Engineer: The target is Altered inheritance rate of mitochondria protein 29.

Target sequence: MNSTKRLKMSTTFHDYDLEEPLTSNARPLKNSVITIRVIKSFPYRNVKNIVLHDYDLADKTAKDLFNDVLNKIQNEGSFRPFRNVKFDTLKIYTHAHGSKTVNLVINFDHDDDWTLDIENDKKKLFEYGIENETEISLFNKEDYLRFKENPEEKW

Starting binder: GLSEEEQVIEYIINRGVELLKRKGVDKSEEELRALFKKDLLEANRLMNKYGFLNELNEEDAEYYDKFQKIIEKRDKQQ

The two are predicted to dock like this:
């Protein structure tokens, strides 16, 4: 398990010992690379990644991210198998440290604090603790809850 | 010739074997093909474990959609 960073992001400001905006380090925050793991099916592990380059975590909200990703799914032909899923949930994936091997397709912990509010158009992505190289899962909540109760993978 | 279902399976197996060889899986191409033809659910599992869907272009995705329906049908027979 690769738990490299807490998503509360207090370490970003404290690590740099700065109270000012991170303009001198703006490339990671304002020009981040993040990965969205689009999940059609948990049991069959139908997962396809969208890599967002030069993504402004200081300006984009969860609502922006949700719409940007849905737009890519609709417009990129390789996502055709994923277009019949009602995507409604974004949850930070970036690895749970320790004993979560049974849920490799998705992390089952942190439901309360790693789920993004996709209707929120004010809270910026960095405020959720999202940083450069963060991985976030996109899925249907009902499918997730059903899988969480009986996590048998069919792949 | 091959049936439509058999064409879908053959197409996807070819792509999956290519992927697994690139990922360094310690089995020969012939061994992988034999395994996949014997057990499509296992083939799907191994391919997806190695990120198969990330490797598909638009045409591949169309075939995979059909392949997924085949394996789901066989899975429901359990």
């Amino acid at each position: 398990m690769n738990s490299t960073k807490r998503l509360k992001m207090s370490t970003t400001f404290h690590d740099y010992d700065l109270e000012e905006p991170l303009t001198s380090n703006a490339r990671p925050l304002k020009n981040s690379v993040i990965t969205i793991r689009v999940i059609k099916s948990f049991p069959y592990r139908n997962v396809k990644n969208i890599v967002l380059h030069d993504y402004d975590l200081a300006d984009k909200t969860a609502k922006d991210l949700f719409n940007d990703v849905l737009n890519k799914i609709q417009n990129e032909g390789s996502f055709r198998p994923f277009r019949n899923v009602k995507f409604d949930t974004l949850k930070i994936y970036t690895h749970a440290h320790g004993s979560k091997t049974v849920n490799l397709v998705i992390n089952f912990d942190h439901d309360d604090d790693w789920t993004l509010d996709i209707e929120n158009d004010k809270k910026k992505l960095f405020e959720y603790g999202i940083e450069n190289e963060t991985e976030i899962s996109l899925f249907n909540k009902e499918d997730y809850l059903r899988f969480k109760e009986n996590p048998e993978e069919k792949w | 010739g091959l049936s439509e279902e058999e064409q879908v399976i053959e197409y996807i197996i070819n792509r999956g074997v290519e992927l697994l060889k690139r990922k360094g899986v310690d089995k020969s191409e012939e061994e992988l093909r034999a395994l996949f033809k014997k057990d499509l659910l296992e083939a799907n599992r191994l391919m997806n474990k190695y990120g198969f869907l990330n490797e598909l272009n638009e045409e591949d995705a169309e075939y995979y959609d059909k392949f997924q329906k085949i394996i789901e049908k066989r899975d429901k027979q359990q």

Analyst: All structures and binding changes here are computed predictions rather than experimental observations.

Engineer: What does Q68F do? The binder's Gln68, in helix 4, hydrogen-bonds to target Asn46.

Analyst: It is predicted to improve binding. The phenylalanine lies against target Lys40, Tyr44 and Asn46, while binder Leu41 gains contact with target Tyr44, and binder Tyr64 with target Pro81. Covering this patch with a ring is probably worth more than the hydrogen bond. This design becomes the template, the best so far, on which further swaps are made.

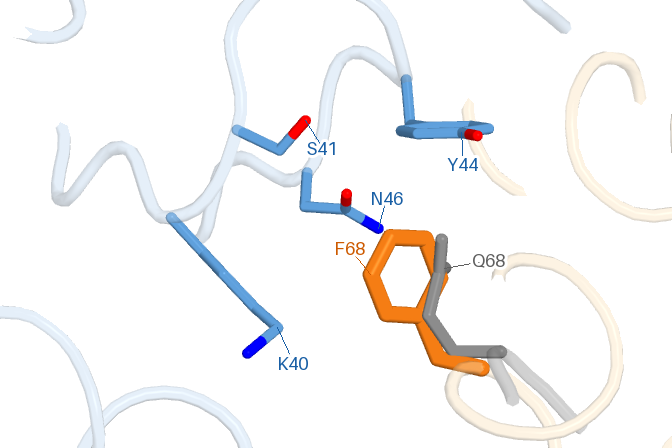
Q68F beside target Lys40, Ser41, Tyr44 and Asn46, with the old side chain gray, the new one orange and target residues blue. Here and below, any dashes link polar atoms that lie close in one sampled model; the description keeps to bonds found in a majority of the models.

Engineer: In the same helix, binder Asp65 rests against target Pro81. What about D65E?

Analyst: Predicted binding is about the same, so the template stays. The longer glutamate keeps the proline contact and forms a salt bridge with target Arg80. That attraction may only repay the cost of shedding water and ordering flexible side chains.

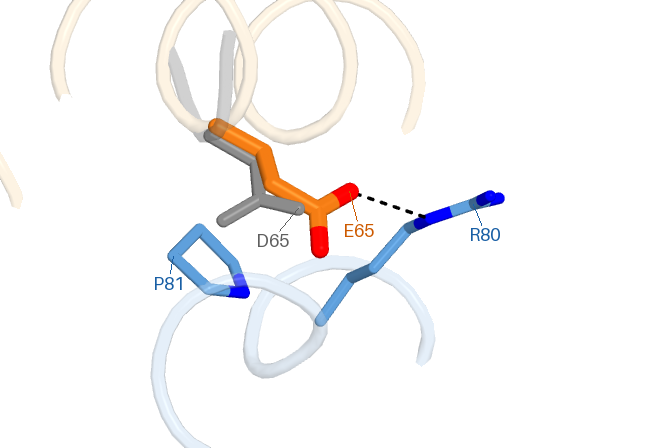
D65E with target Arg80 and Pro81.

Engineer: Binder Asn48, in helix 3, grazes target Tyr44, Arg45 and Asn46. How does N48Y fare?

Analyst: This swap is predicted to impair binding, and Asn48 stays. The tyrosine leans on target Arg45 and Val47, but a small polar side chain may be better suited to sitting beside this stretch of target backbone.

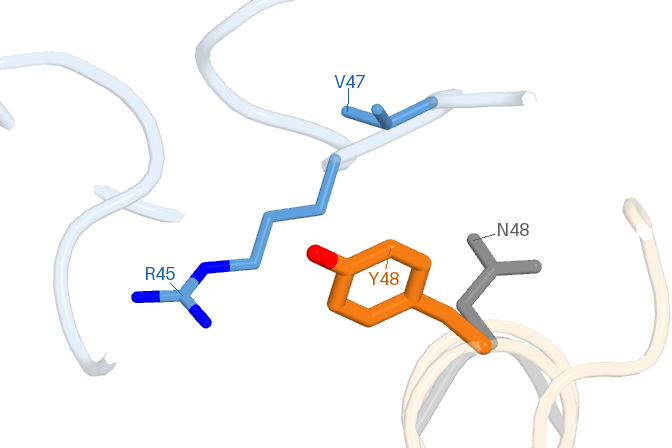
N48Y with target Arg45 and Val47, the old binder laid onto the new pose.

Engineer: Its neighbor, binder Lys49, has no lasting contact with the target. What happens with K49E?

Analyst: The charge reversal is predicted to improve binding, and it joins the template. Glu49 only brushes target Arg45 and Asn103, so direct contacts explain little. Removing a positive charge near the target's arginine is a plausible reason.

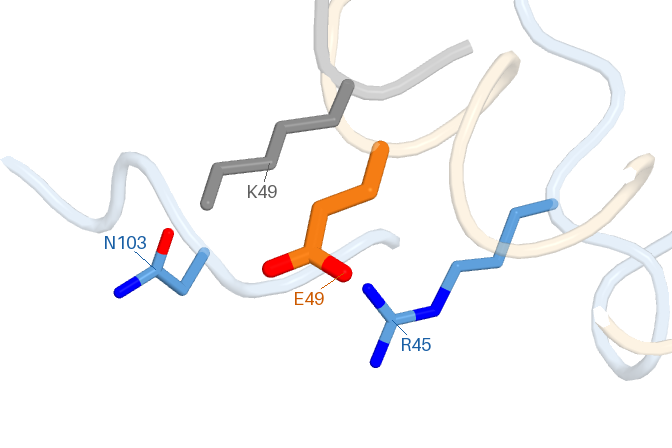
K49E with target Arg45 and Asn103.

Engineer: And E72I? Binder Glu72, in helix 4, makes only faint contact with target Tyr44.

Analyst: That design is predicted to impair binding severely and is set aside. The isoleucine does settle against target Tyr44, but the binder shifts position and its Asp75 no longer rests on that ring. The new hydrophobic contact seems to come at the expense of the wider fit.

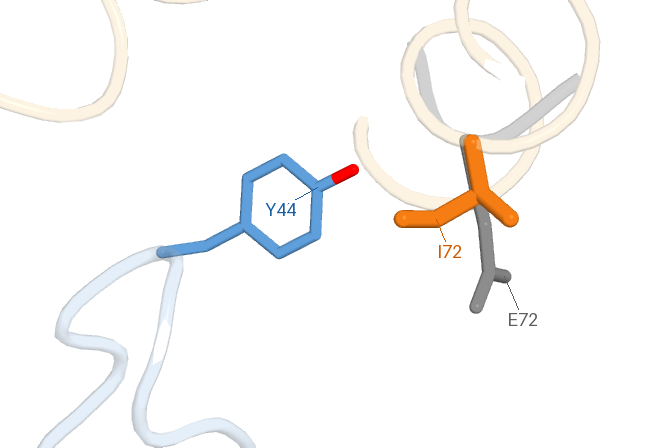
E72I with target Tyr44.

Engineer: Binder Glu58, earlier in helix 4, lies against target Gly77. What comes of E58N?

Analyst: It is predicted to impair binding, so Glu58 remains. The asparagine still meets Gly77 and adds a hydrogen bond to the backbone of target Ser78, while binder Asp75 loses its packing against target Tyr44. The lost negative charge, or asparagine's weaker preference for helices, may outweigh the new bond.

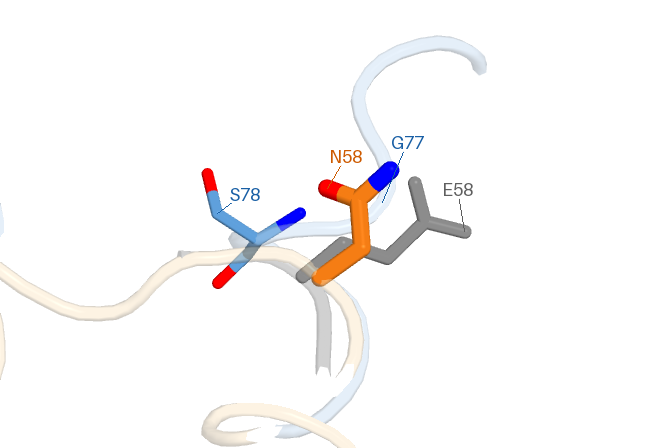
E58N with target Gly77 and Ser78.

Engineer: Back in helix 3, binder Glu42 makes no consistent target contact. What does E42F give?

Analyst: A phenylalanine here is predicted to improve binding, and the template takes it on alongside Q68F and K49E. The ring just reaches target Trp155. It may give the tryptophan more hydrophobic surroundings, though so light a contact hardly settles the explanation.

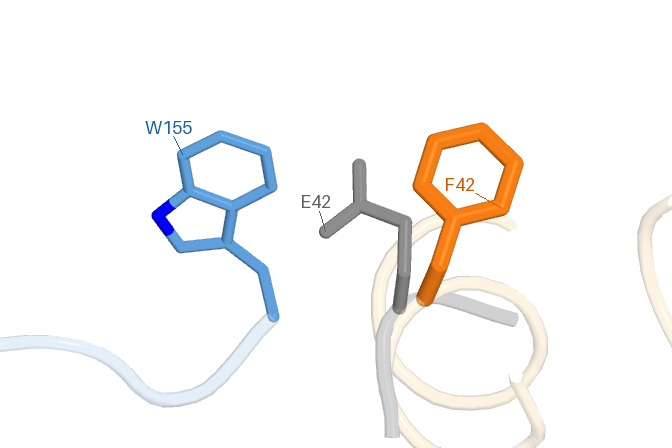
E42F with target Trp155.

Engineer: Binder Ala61, in helix 4, sits against target Ser78 and Pro81. How about A61F?

Analyst: The swap is predicted to impair binding greatly, and it is dropped. Phenylalanine keeps both contacts and extends to target Lys48, but binder Tyr64 loses touch with Pro81. A large, rigid ring is probably hard to accommodate where the helix runs so close to the target.

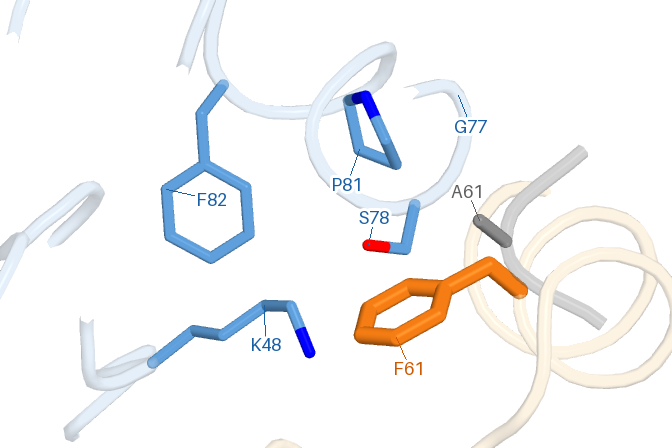
A61F with target Lys48, Gly77, Ser78, Pro81 and Phe82.

Engineer: What about N44Y in helix 3? The binder's Asn44 lightly touches the target's Tyr44 and Asn46.

Analyst: This is predicted to impair binding sharply, so Asn44 stays. The new ring lies against target Tyr44, and the residue hydrogen-bonds to its backbone. Binder Arg45 moves away from target Arg45 and trades its salt bridge with target Glu153 for hydrogen bonds to the backbone of target Lys154 and Trp155. That tryptophan gains contact with binder Asn48 but loses binder Leu41. The added bulk appears to disrupt a better arrangement.

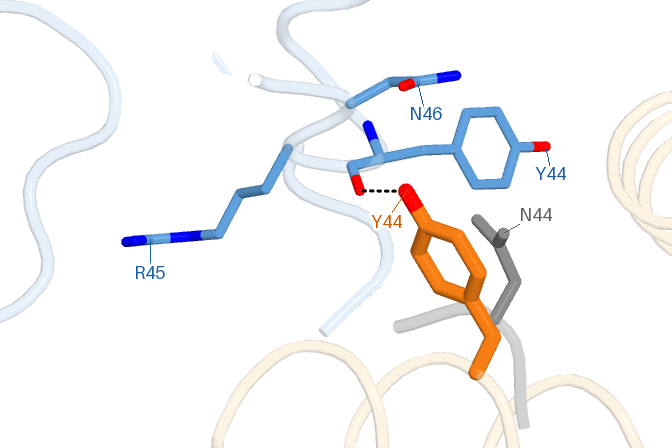
Binder swap N44Y with target Tyr44, Arg45 and Asn46.

Engineer: In the binder's loop, Asn54 touches target Asn49 and hydrogen-bonds to its backbone. What does N54W do?

Analyst: Tryptophan is predicted to impair binding by a wide margin and is not kept. It rests against target Lys48 and Asn49, but the hydrogen bond moves to the backbone of target Val47, and binder Leu53 loses contact with that valine. The compact asparagine likely holds the loop in better alignment with this target strand.

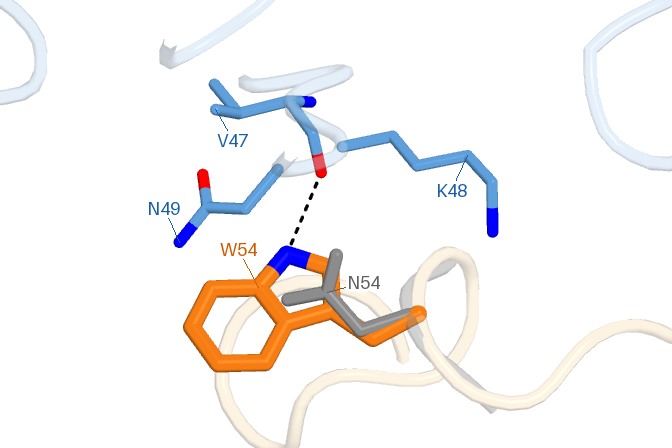
N54W with target Val47, Lys48 and Asn49.

Engineer: Returning to binder Ala61, next to target Ser78 and Pro81, how does A61Y compare with the template?

Analyst: It is predicted to impair binding, so alanine stays. Tyrosine touches both residues and target Lys48, to which it also hydrogen-bonds. However, binder Glu58 comes off target Gly77, and binder Tyr64 off Pro81. An aromatic ring again seems too bulky, with the hydrogen bond perhaps softening the penalty.

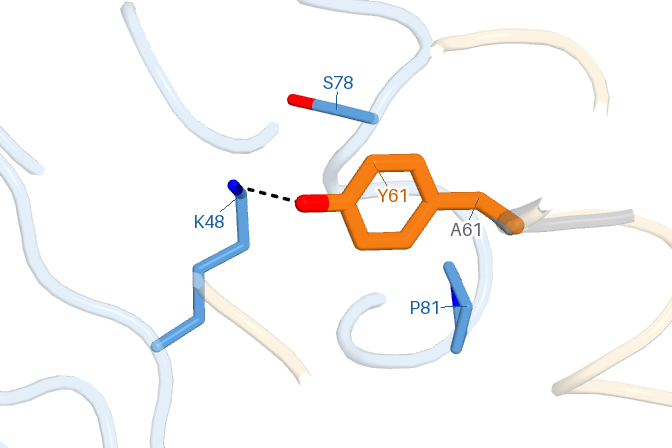
A61Y with target Lys48, Ser78 and Pro81, the old binder laid onto the new pose.

Engineer: The template's Glu49, in helix 3, skims target Arg45. What follows from E49M?

Analyst: Binding is predicted to hold about level, and Glu49 is retained. Methionine makes the same marginal contact. Since a neutral residue does about as well as an acidic one, the earlier gain probably owes more to losing lysine than to acquiring a negative charge.

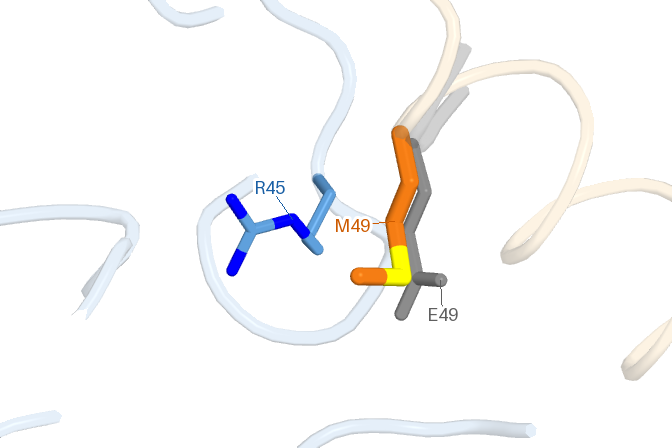
E49M with target Arg45.

Engineer: Binder Leu53, in the loop, nestles against target Asn46, Val47 and Phe82, and its backbone hydrogen-bonds to target Lys48. What about L53P?

Analyst: Little change in binding is predicted, and the template keeps leucine. Proline preserves the backbone bond and touches Val47 and Lys48, giving up Asn46 and Phe82, while binder Phe68 picks up target Ser41. The backbone bond may matter more here than the exact side chain.

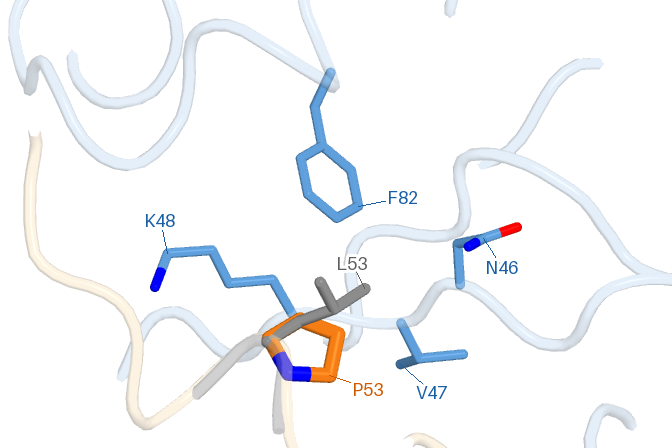
L53P with target Asn46, Val47, Lys48 and Phe82.

Engineer: And A61L, replacing the binder alanine that meets target Ser78 and Pro81?

Analyst: Predicted binding is essentially unchanged, so the template is too. Leucine contacts target Lys48 and Ser78, but neither it nor binder Tyr64 rests on Pro81. Binder Glu58 reaches Ser78, and binder Glu62 and Asp65 form salt bridges with target Arg80 and Lys40, respectively. Gains and losses may cancel, with leucine fitting more readily than an aromatic ring.

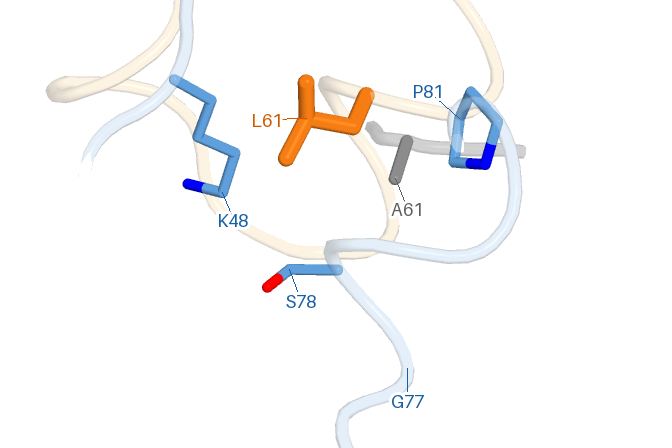
A61L with target Lys48, Gly77, Ser78 and Pro81.

Engineer: The template's Phe68, in helix 4, covers target Lys40, Tyr44 and Asn46. How does F68E turn out?

Analyst: Glutamate is predicted to impair binding, and Phe68 stays. It forms a salt bridge with Lys40 and a hydrogen bond with Asn46, and binder Glu49 closes in on target Arg45. Yet binder Leu41 loses target Trp155, binder Asp65 loses target Pro81, and binder Asn48 loses its bond to the backbone of target Arg45. As with glutamine, polar bonds seem a poor substitute for the ring's broad contact.

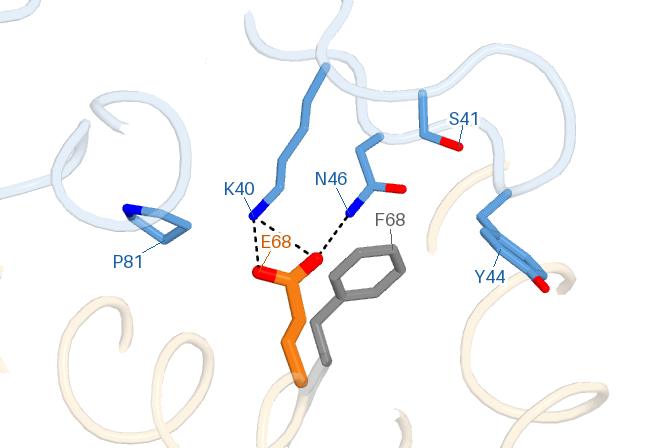
F68E with target Lys40, Ser41, Tyr44, Asn46 and Pro81.

Engineer: What does A61S do where binder Ala61 touches target Ser78 and Pro81?

Analyst: The design is predicted to bind about as well as the template, which keeps alanine. Serine holds both contacts and hydrogen-bonds to the backbone of Ser78, suggesting that a small polar residue fits. Binder Tyr64 loses Pro81, as in every swap at position 61, so that loss alone cannot explain the aromatic penalties.

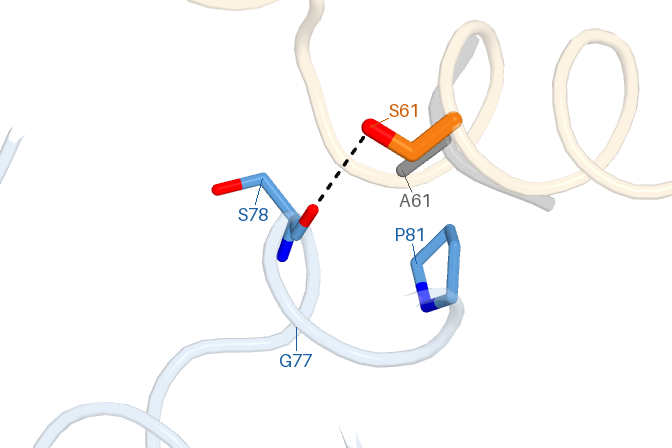
A61S with target Gly77, Ser78 and Pro81.

Engineer: Which design is best overall?

Analyst: The one carrying E42F, K49E and Q68F. Together they are predicted to improve binding greatly over the start, and the interface is modelled with confidence.

Final binder: GLSEEEQVIEYIINRGVELLKRKGVDKSEEELRALFKKDLLFANRLMNEYGFLNELNEEDAEYYDKFFKIIEKRDKQQ

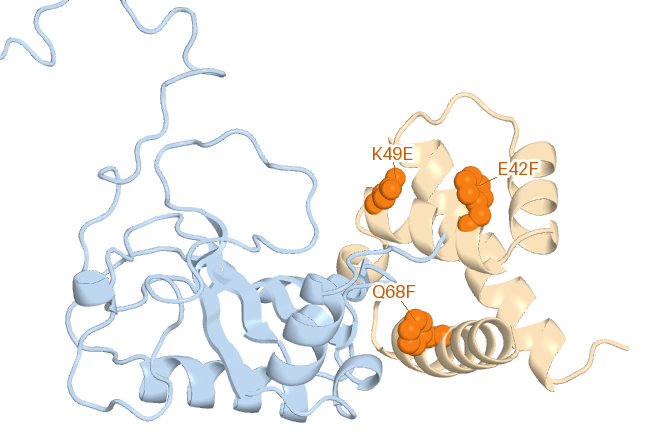
The final complex, with the target pale blue, the binder pale orange and the side chains changed by E42F, K49E and Q68F as orange spheres.

Engineer: What does this target want from a binder?

Analyst: The predictions favor surrounding target Tyr44 with hydrophobic side chains, namely binder Leu41, Phe68 and Ile71. Binder Asp75 adds a hydrogen bond to that tyrosine and a salt bridge to target Lys154. Binder Tyr64 bonds to target Asn46 and, with binder Ala61 and Asp65, covers target Pro81.

Along the target's backbone, they favor compact hydrogen-bonding residues, binder Asn48 and Asn54, plus the backbone bond from leucine or proline at binder position 53. Binder Arg45 pairs with target Glu153 and lies against target Trp155. At the binder's rim, they prefer phenylalanine to glutamate at 42, and glutamate or methionine to lysine at 49.

They argue against the aromatic swaps at binder positions 44, 48, 54 and 61, although 61 tolerates serine or leucine, and against replacing binder Glu58 with asparagine or Glu72 with isoleucine. Above all, they favor preserving the surrounding fit, since an added contact alone is no assurance of better predicted binding.